Student: Which surface of the target does this antibody Fv cover?

Tutor: Mainly the C-terminal helical stretch, plus residues near the N-terminus. The target is a phosphopantetheine attachment site domain from Bacillaceae. However plausible, all the structures and binding effects here are computed, not measured.

Student: The target sequence is MESTKHKILSLLSSEHSGVFPIEQIQEHLTLFEIGFDSVRYMEFIVLVEEMLNIEYPDNLLDIDSSMTVREIISTVLTVDV

The starting design is VH: QVQLKESGPGLVAPSQSLSITCTVSGFSLTDYEINWVRQPPEKGLEWLGMIDDDGIKDYNSALKSRLSITKDNSKSQVFLKMNSLQTDDTARYYCAMAPDGAGLLYWGQGTLVTVSA VL: NIMMTQSPSSLAVSAGEKVTMSCKSSQSLLNLDYNREFLAWYQQKPGQSPKLLIYWASTRFSGVPDRFTGSGSGTDFTLTINSVQTEDLAVYYCHQLQPPSTFGGGTKLEIK

A model of the two together, with the target as the first chain:
């Protein structure tokens, strides 16, 4: 079974909302460093909501492009439960 | 639905070892870390240690020499071992799950361990 | 180790009143990898396991009523209950998540 972390990384990748192959998406990189802007981030959020059948809380929708992949994974995992 | 359940010995003699199993469901140990926390009767919470999704461990520095945390991802089980128990180790022992860096989202009911001659 | 100090150790208020309680750490809780304060608040009602209220100093966990507000940064943190309800009778703990993790001593809230 594919882990939730791996699914999140896939959604951040060029396969879905991102710019780079999943192999180049490392947890310490920022959203800026993996090519995200506000448009790609909103697309990612929509995909997360669809994949996990969740509603992303409004207070967590604000993006700072200096946020890391690690922070995004933790945020999604906190919402998913 | 997320569930955690601790299973331990109840009563342990002084100087013996404690083994507690945390069995989890509704989430994967490859996605979340497990923390161990104890609470002596009528007292506060004391963090014991954790094992993260990658198997990296960290322990309370005052108890580190007596503690070991391991897990089996395929069985959805996390194990706490504590050596050289004394009466002041009497407490309710909890396991709790968290994503990295966030709070302890869900807790088990805890298991009471009494250390008595 | 990061020492956590909670105050007061106990307090009693009437239902509907505003309550604040303090949590102070011996070192900054800002985690630079997350750019978040690694501070959580828990509620433990009598005979129950603790329940998460607030993480990252100010983010409410799912299902936590709006009356619970976390604030603060660095070394000084506050939990506020804007209009205390009778079911809020509990001990409240703060918890720092920088390794190795530590809890505060707790603040017991009673309702007159």
């Amino acid at each position: 079974m594919e882990s939730t972390k791996h699914k999140i990384l896939s959604l951040l990748s060029s396969e879905h909302s991102g710019v780079f192959p999943i192999e180049q998406i490392q947890e310490h990189l920022t959203l800026f460093e993996i090519g995200f802007d506000s448009v790609r981030y909103m697309e990612f959020i929509v995909l997360v909501e669809e994949m996990l059948n969740i509603e992303y809380p409004d207070n967590l929708l604000d993006i700072d492009s200096s946020m890391t992949v690690r922070e995004i994974i933790s945020t999604v995992l906190t919402v998913d439960v | 639905q997320v569930q955690l359940k601790e299973s331990g010995p109840g009563l342990v003699a002084p100087s013996q070892s404690l083994s507690i199993t945390c069995t989890v469901s509704g989430f994967s140990l490859t996605d979340y870390e497990i923390n161990w926390v104890r609470q002596p009767p009528e007292k506060g919470l004391e963090w014991l240690g954790m094992i993260d999704d990658d198997g990296i461990k960290d322990y309370n520095s005052a108890l580190k020499s007596r503690l070991s945390i391991t897990k089996d991802n395929s069985k959805s089980q996390v194990f706490l071992k504590m050596n050289s128990l004394q009466t002041d180790d009497t407490a309710r022992y909890y396991c709790a799950m968290a994503p990295d860096g966030a709070g302890l989202l869900y807790w088990g009911q805890g298991t009471l361990v009494t250390v008595s001659a | 180790n990061i020492m956590m100090t909670q105050s007061p150790s106990s307090l009693a208020v009437s239902a509907g009143e505003k309550v604040t309680m303090s949590c102070k750490s011996s070192q900054s809780l800002l985690n630079l990898d997350y750019n978040r304060e690694f501070l959580a608040w828990y509620q433990q009602k009598p005979g129950q396991s603790p329940k998460l209220l607030i993480y990252w100093a100010s983010t409410r966990f799912s299902g936590v009523p709006d009356r619970f507000t976390g604030s603060g940064s660095g070394t000084d943190f506050t939990l506020t209950i804007n209009s205390v309800q009778t079911e809020d009778l509990a001990v409240y703990y703060c918890h720092q998540l920088q390794p190795p993790s530590t809890f505060g001593g707790g603040t017991k809230l009673e309702i007159k």

Numbering runs sequentially along each chain. VH D100, in CDR-H3, hydrogen-bonds through its backbone to target S74, and VL R36, in CDR-L1, forms a salt bridge with target E71. What does VH D100P/VL R36K do?

Tutor: Predicted binding is greatly improved, making this the running best. Both interactions survive, while VH P100 adds packing against target L77 and VH M97 reaches target V81. Some contacts go, including VH D53's salt bridge to target K5. Proline may stiffen the loop and cover nonpolar surface, but neither replacement can be credited alone.

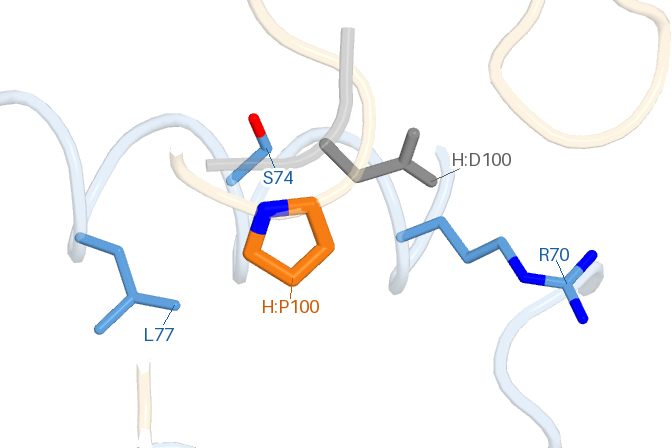
VH D100P is shown with the old side chain gray, the new one orange, and target R70, S74 and L77 blue. In every panel, a dashed line is a polar contact in that particular model; only those that persist from model to model count as bonds in the text.

Student: VH L105, in CDR-H3, rests against target T78. What about L105S?

Tutor: It ranks lower than the running best. Serine makes no lasting contact, probably being too short and polar to cover the threonine as leucine does.

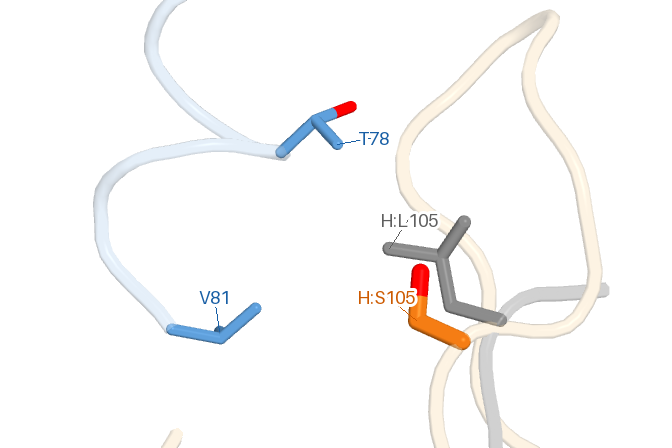
VH L105S is shown with target T78 and V81.

Student: VH P99, in CDR-H3, lies against target L77 and T78, while VL N35, in CDR-L1, hydrogen-bonds to the backbone of target S66. How does VH P99N/VL N35G fare?

Tutor: It is predicted to bind much more weakly. VH N99 trades that packing for a hydrogen bond to target T78, and VL G35 loses its bond, merely grazing target E71. Either loss, or looser loops, could be responsible.

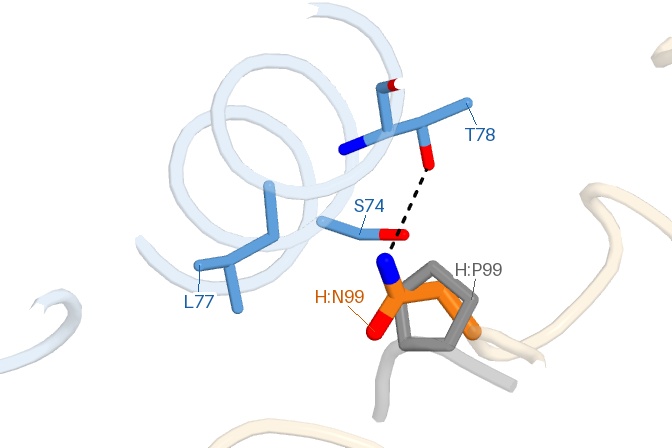
VH P99N is shown with target S74, L77 and T78.

Student: VH F27, in CDR-H1, only brushes target V81. What happens with F27R?

Tutor: Predicted binding is reduced. Arginine skims target V79, D80 and V81 without forming a salt bridge, and VH V2, Y32 and M97 all lose their packing against V81. Phenylalanine may help position those neighbours.

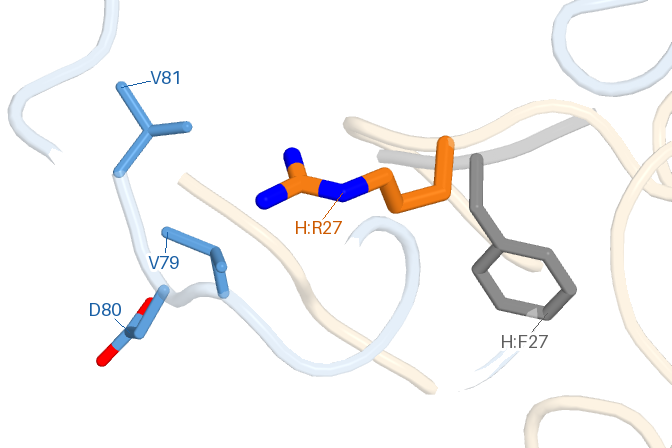
VH F27R is shown with target V79, D80 and V81.

Student: And VH F27Y, adding a hydroxyl to that ring?

Tutor: That variant ranks far worse. Tyrosine hydrogen-bonds to the backbone of target D80 and packs against D80 and V81. However, VH P100 leaves target L77, and VL D33 loses its salt bridge to target R70. The local gain seems to cost the fit elsewhere.

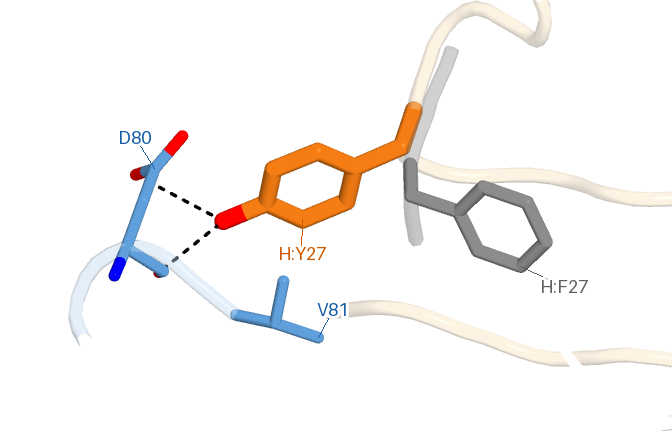
VH F27Y is shown with target D80 and V81.

Student: What about a larger ring there, VH F27W?

Tutor: It is expected to reduce affinity sharply. Tryptophan meets target D80, but the same contacts with target L77 and R70 disappear, suggesting that extra bulk shifts how the antibody sits.

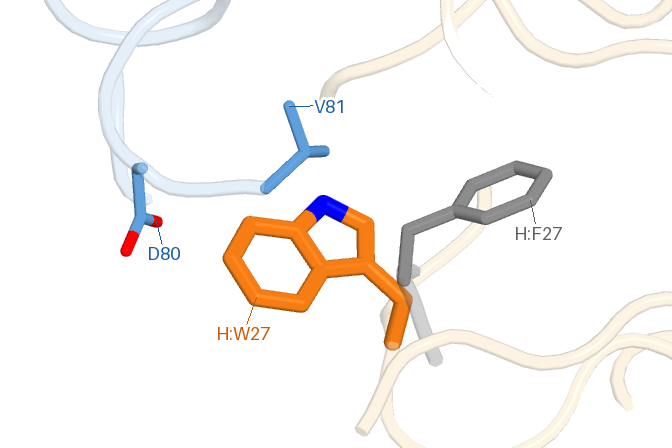
VH F27W is shown with target D80 and V81.

Student: VH Y32, in CDR-H1, hydrogen-bonds to the backbone of target L77 and presses against L77 and V81. What does Y32I do?

Tutor: Predicted binding is greatly reduced. Isoleucine has no stable contact with the target. Hydrophobicity alone apparently cannot replace tyrosine's reach and hydroxyl.

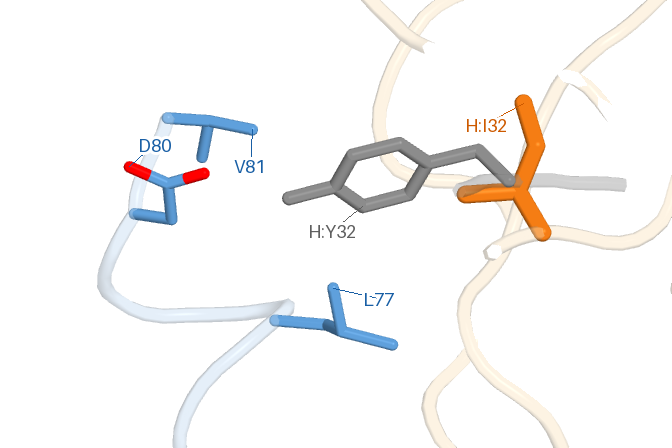
VH Y32I is shown with target L77, D80 and V81.

Student: VL Y55, in the framework, lightly touches target T78 in the running best. How does Y55K compare?

Tutor: It ranks higher and is carried forward. Lysine hydrogen-bonds to target T78, and VH D31 gains packing against target L77. A flexible donor may reach the threonine's hydroxyl more easily than a rigid ring can.

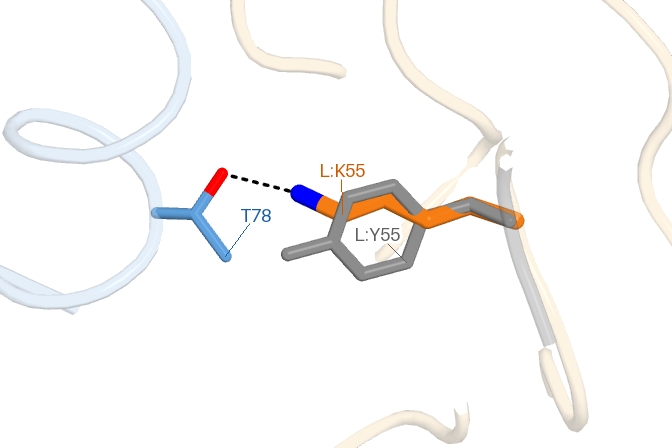
VL Y55K is shown with target T78.

Student: VH T30, in CDR-H1, just grazes target S3. What comes of T30I?

Tutor: This variant is predicted to bind more tightly and becomes the running best. Isoleucine settles against target M1 and S3, with other contacts unchanged. Its larger nonpolar side chain probably covers the N-terminus better.

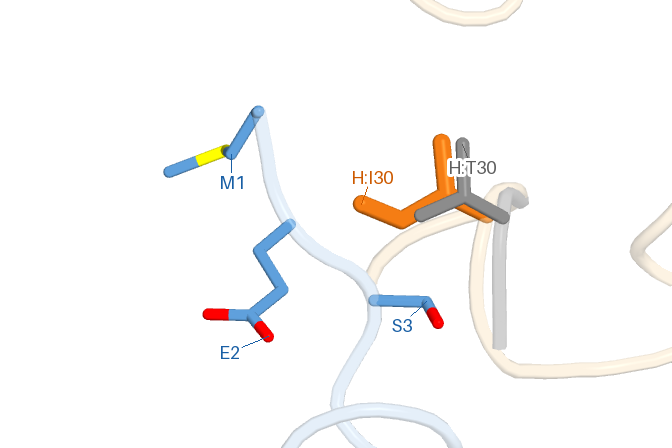
VH T30I is shown with target M1, E2 and S3.

Student: Next door, VH D31 hydrogen-bonds to both the backbone and side chain of target T4, and packs against T4 and L77. What about D31W?

Tutor: It ranks far lower. The complex cannot be modelled reliably, so its new contacts are unknown. Aspartate suits the exposed backbone NH groups at the start of a helix, and tryptophan probably forfeits that bonding while crowding the site.

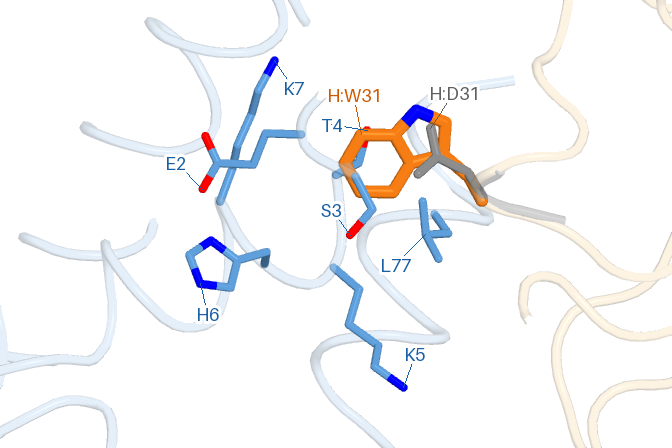
VH D31W is overlaid on the earlier design's pose, with target residues including S3, T4, K5 and L77.

Student: Returning to VH F27 and its light touch on target V81, how does F27D fare?

Tutor: Much weaker binding is predicted. Aspartate finds no steady partner, and VH Y32 and M97 lose their packing against target V81. This again suggests that phenylalanine supports its neighbours.

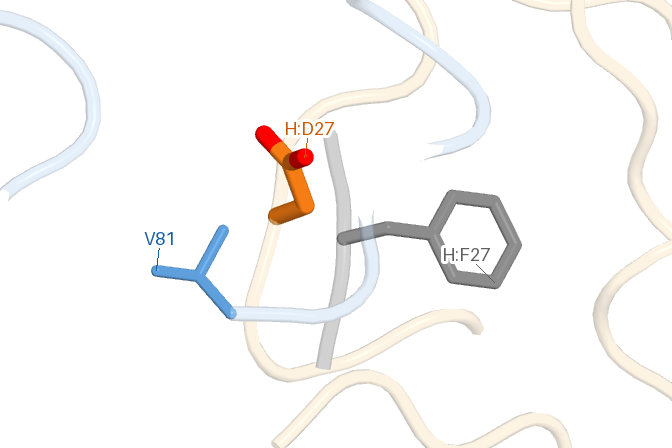
VH F27D is shown with target V81.

Student: What if the leucine against target T78 becomes histidine, in VH L105H?

Tutor: The variant ranks much worse. Histidine only brushes target T78 and V81. Together with serine, it suggests that this spot prefers leucine's shape and nonpolar character.

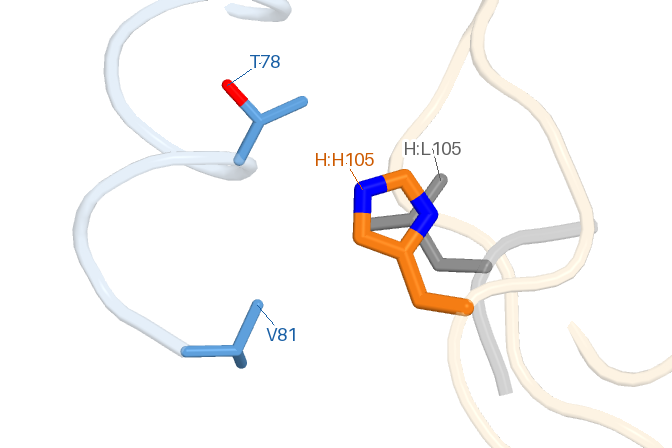
VH L105H is shown with target T78 and V81.

Student: VH Y32W/VL N35D changes the residues bonded to the backbones of target L77 and S66, respectively. What follows?

Tutor: A large drop in affinity is expected, and the pose is too uncertain to read contacts from. Tryptophan lacks tyrosine's hydroxyl and aspartate lacks asparagine's amide donor, so either could contribute.

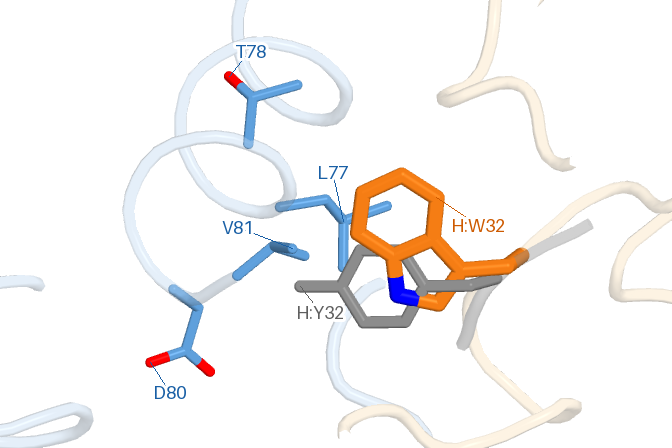
VH Y32W is shown with target L77, T78, D80 and V81.

Student: VH I30 covers target M1 and S3, while VL K55 now only grazes target T78. How about VH I30R/VL K55P?

Tutor: Predicted binding falls steeply. Neither new residue keeps a stable hold on the target. Lost N-terminal packing may matter, as may proline distorting the framework, but the effects cannot be separated.

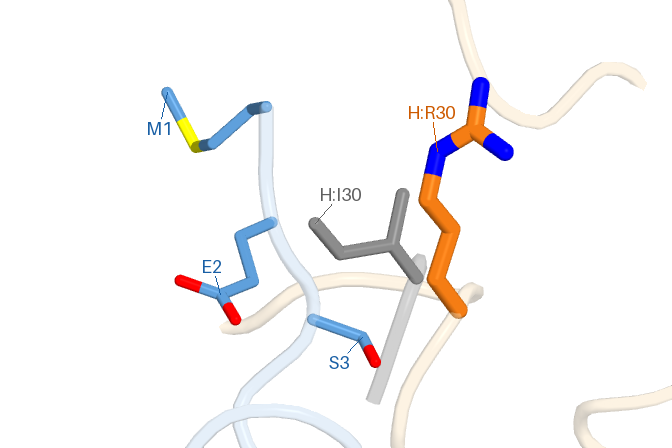
VH I30R is shown with target M1, E2 and S3.

Student: VL Y34, in CDR-L1, lies against target R70 and E71, and VH F27 still brushes target V81. What does VH F27Y/VL Y34F give?

Tutor: It ranks far below the running best. VL F34 keeps its packing and VH Y27 hydrogen-bonds to target D80, but VH P100 again leaves target L77. Given its earlier result alone, VH F27Y is the likelier cause, and the effect of VL Y34F remains unknown.

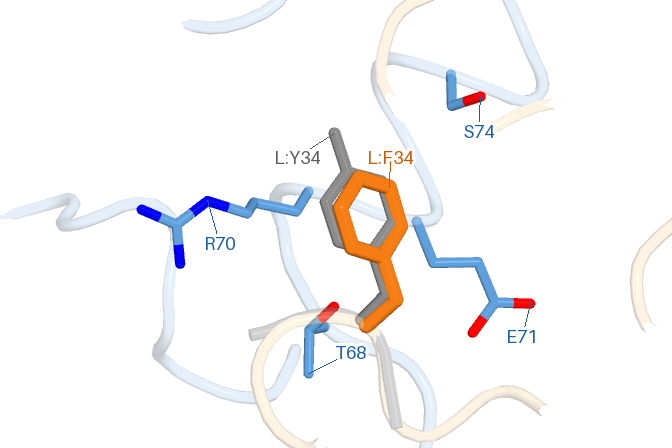
VL Y34F is shown with target T68, R70, E71 and S74.

Student: Which design is best overall?

Tutor: The one carrying VH T30I/D100P and VL R36K/Y55K, which ranks far above the start and has a confidently predicted interface. Its sequence is VH: QVQLKESGPGLVAPSQSLSITCTVSGFSLIDYEINWVRQPPEKGLEWLGMIDDDGIKDYNSALKSRLSITKDNSKSQVFLKMNSLQTDDTARYYCAMAPPGAGLLYWGQGTLVTVSA VL: NIMMTQSPSSLAVSAGEKVTMSCKSSQSLLNLDYNKEFLAWYQQKPGQSPKLLIKWASTRFSGVPDRFTGSGSGTDFTLTINSVQTEDLAVYYCHQLQPPSTFGGGTKLEIK

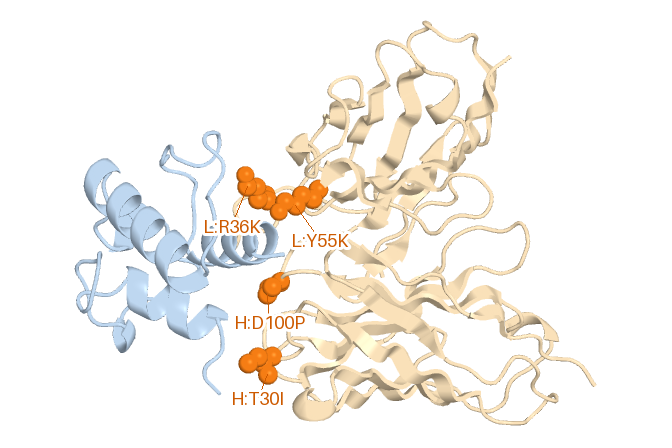
The whole final complex is shown with the target pale blue, the binder pale orange, and side chains that differ from the start as orange spheres.

Student: What does this target want from a binder?

Tutor: The predictions favor close, largely nonpolar packing over target L77, T78 and V81, from tyrosine at VH 32, prolines at VH 99 and 100, and leucine at VH 105. The evidence for both prolines comes from paired replacements. At the target's N-terminus, they favor hydrophobic isoleucine at VH 30 beside a small hydrogen-bond acceptor, VH D31.

In VL, the favored design pairs D33 and K36 with the opposite charges of target R70 and E71, and keeps a ring at 34 and an amide at 35, though no variant isolates these. Lysine is preferred to tyrosine at VL 55, but its hydrogen bond does not persist, so the contacts explain that gain only partly.

The predictions argue against polar replacements at VH 105, giving up the hydrogen bonds of VH D31 or Y32, and replacing VH F27, even with a residue that touches more of the target.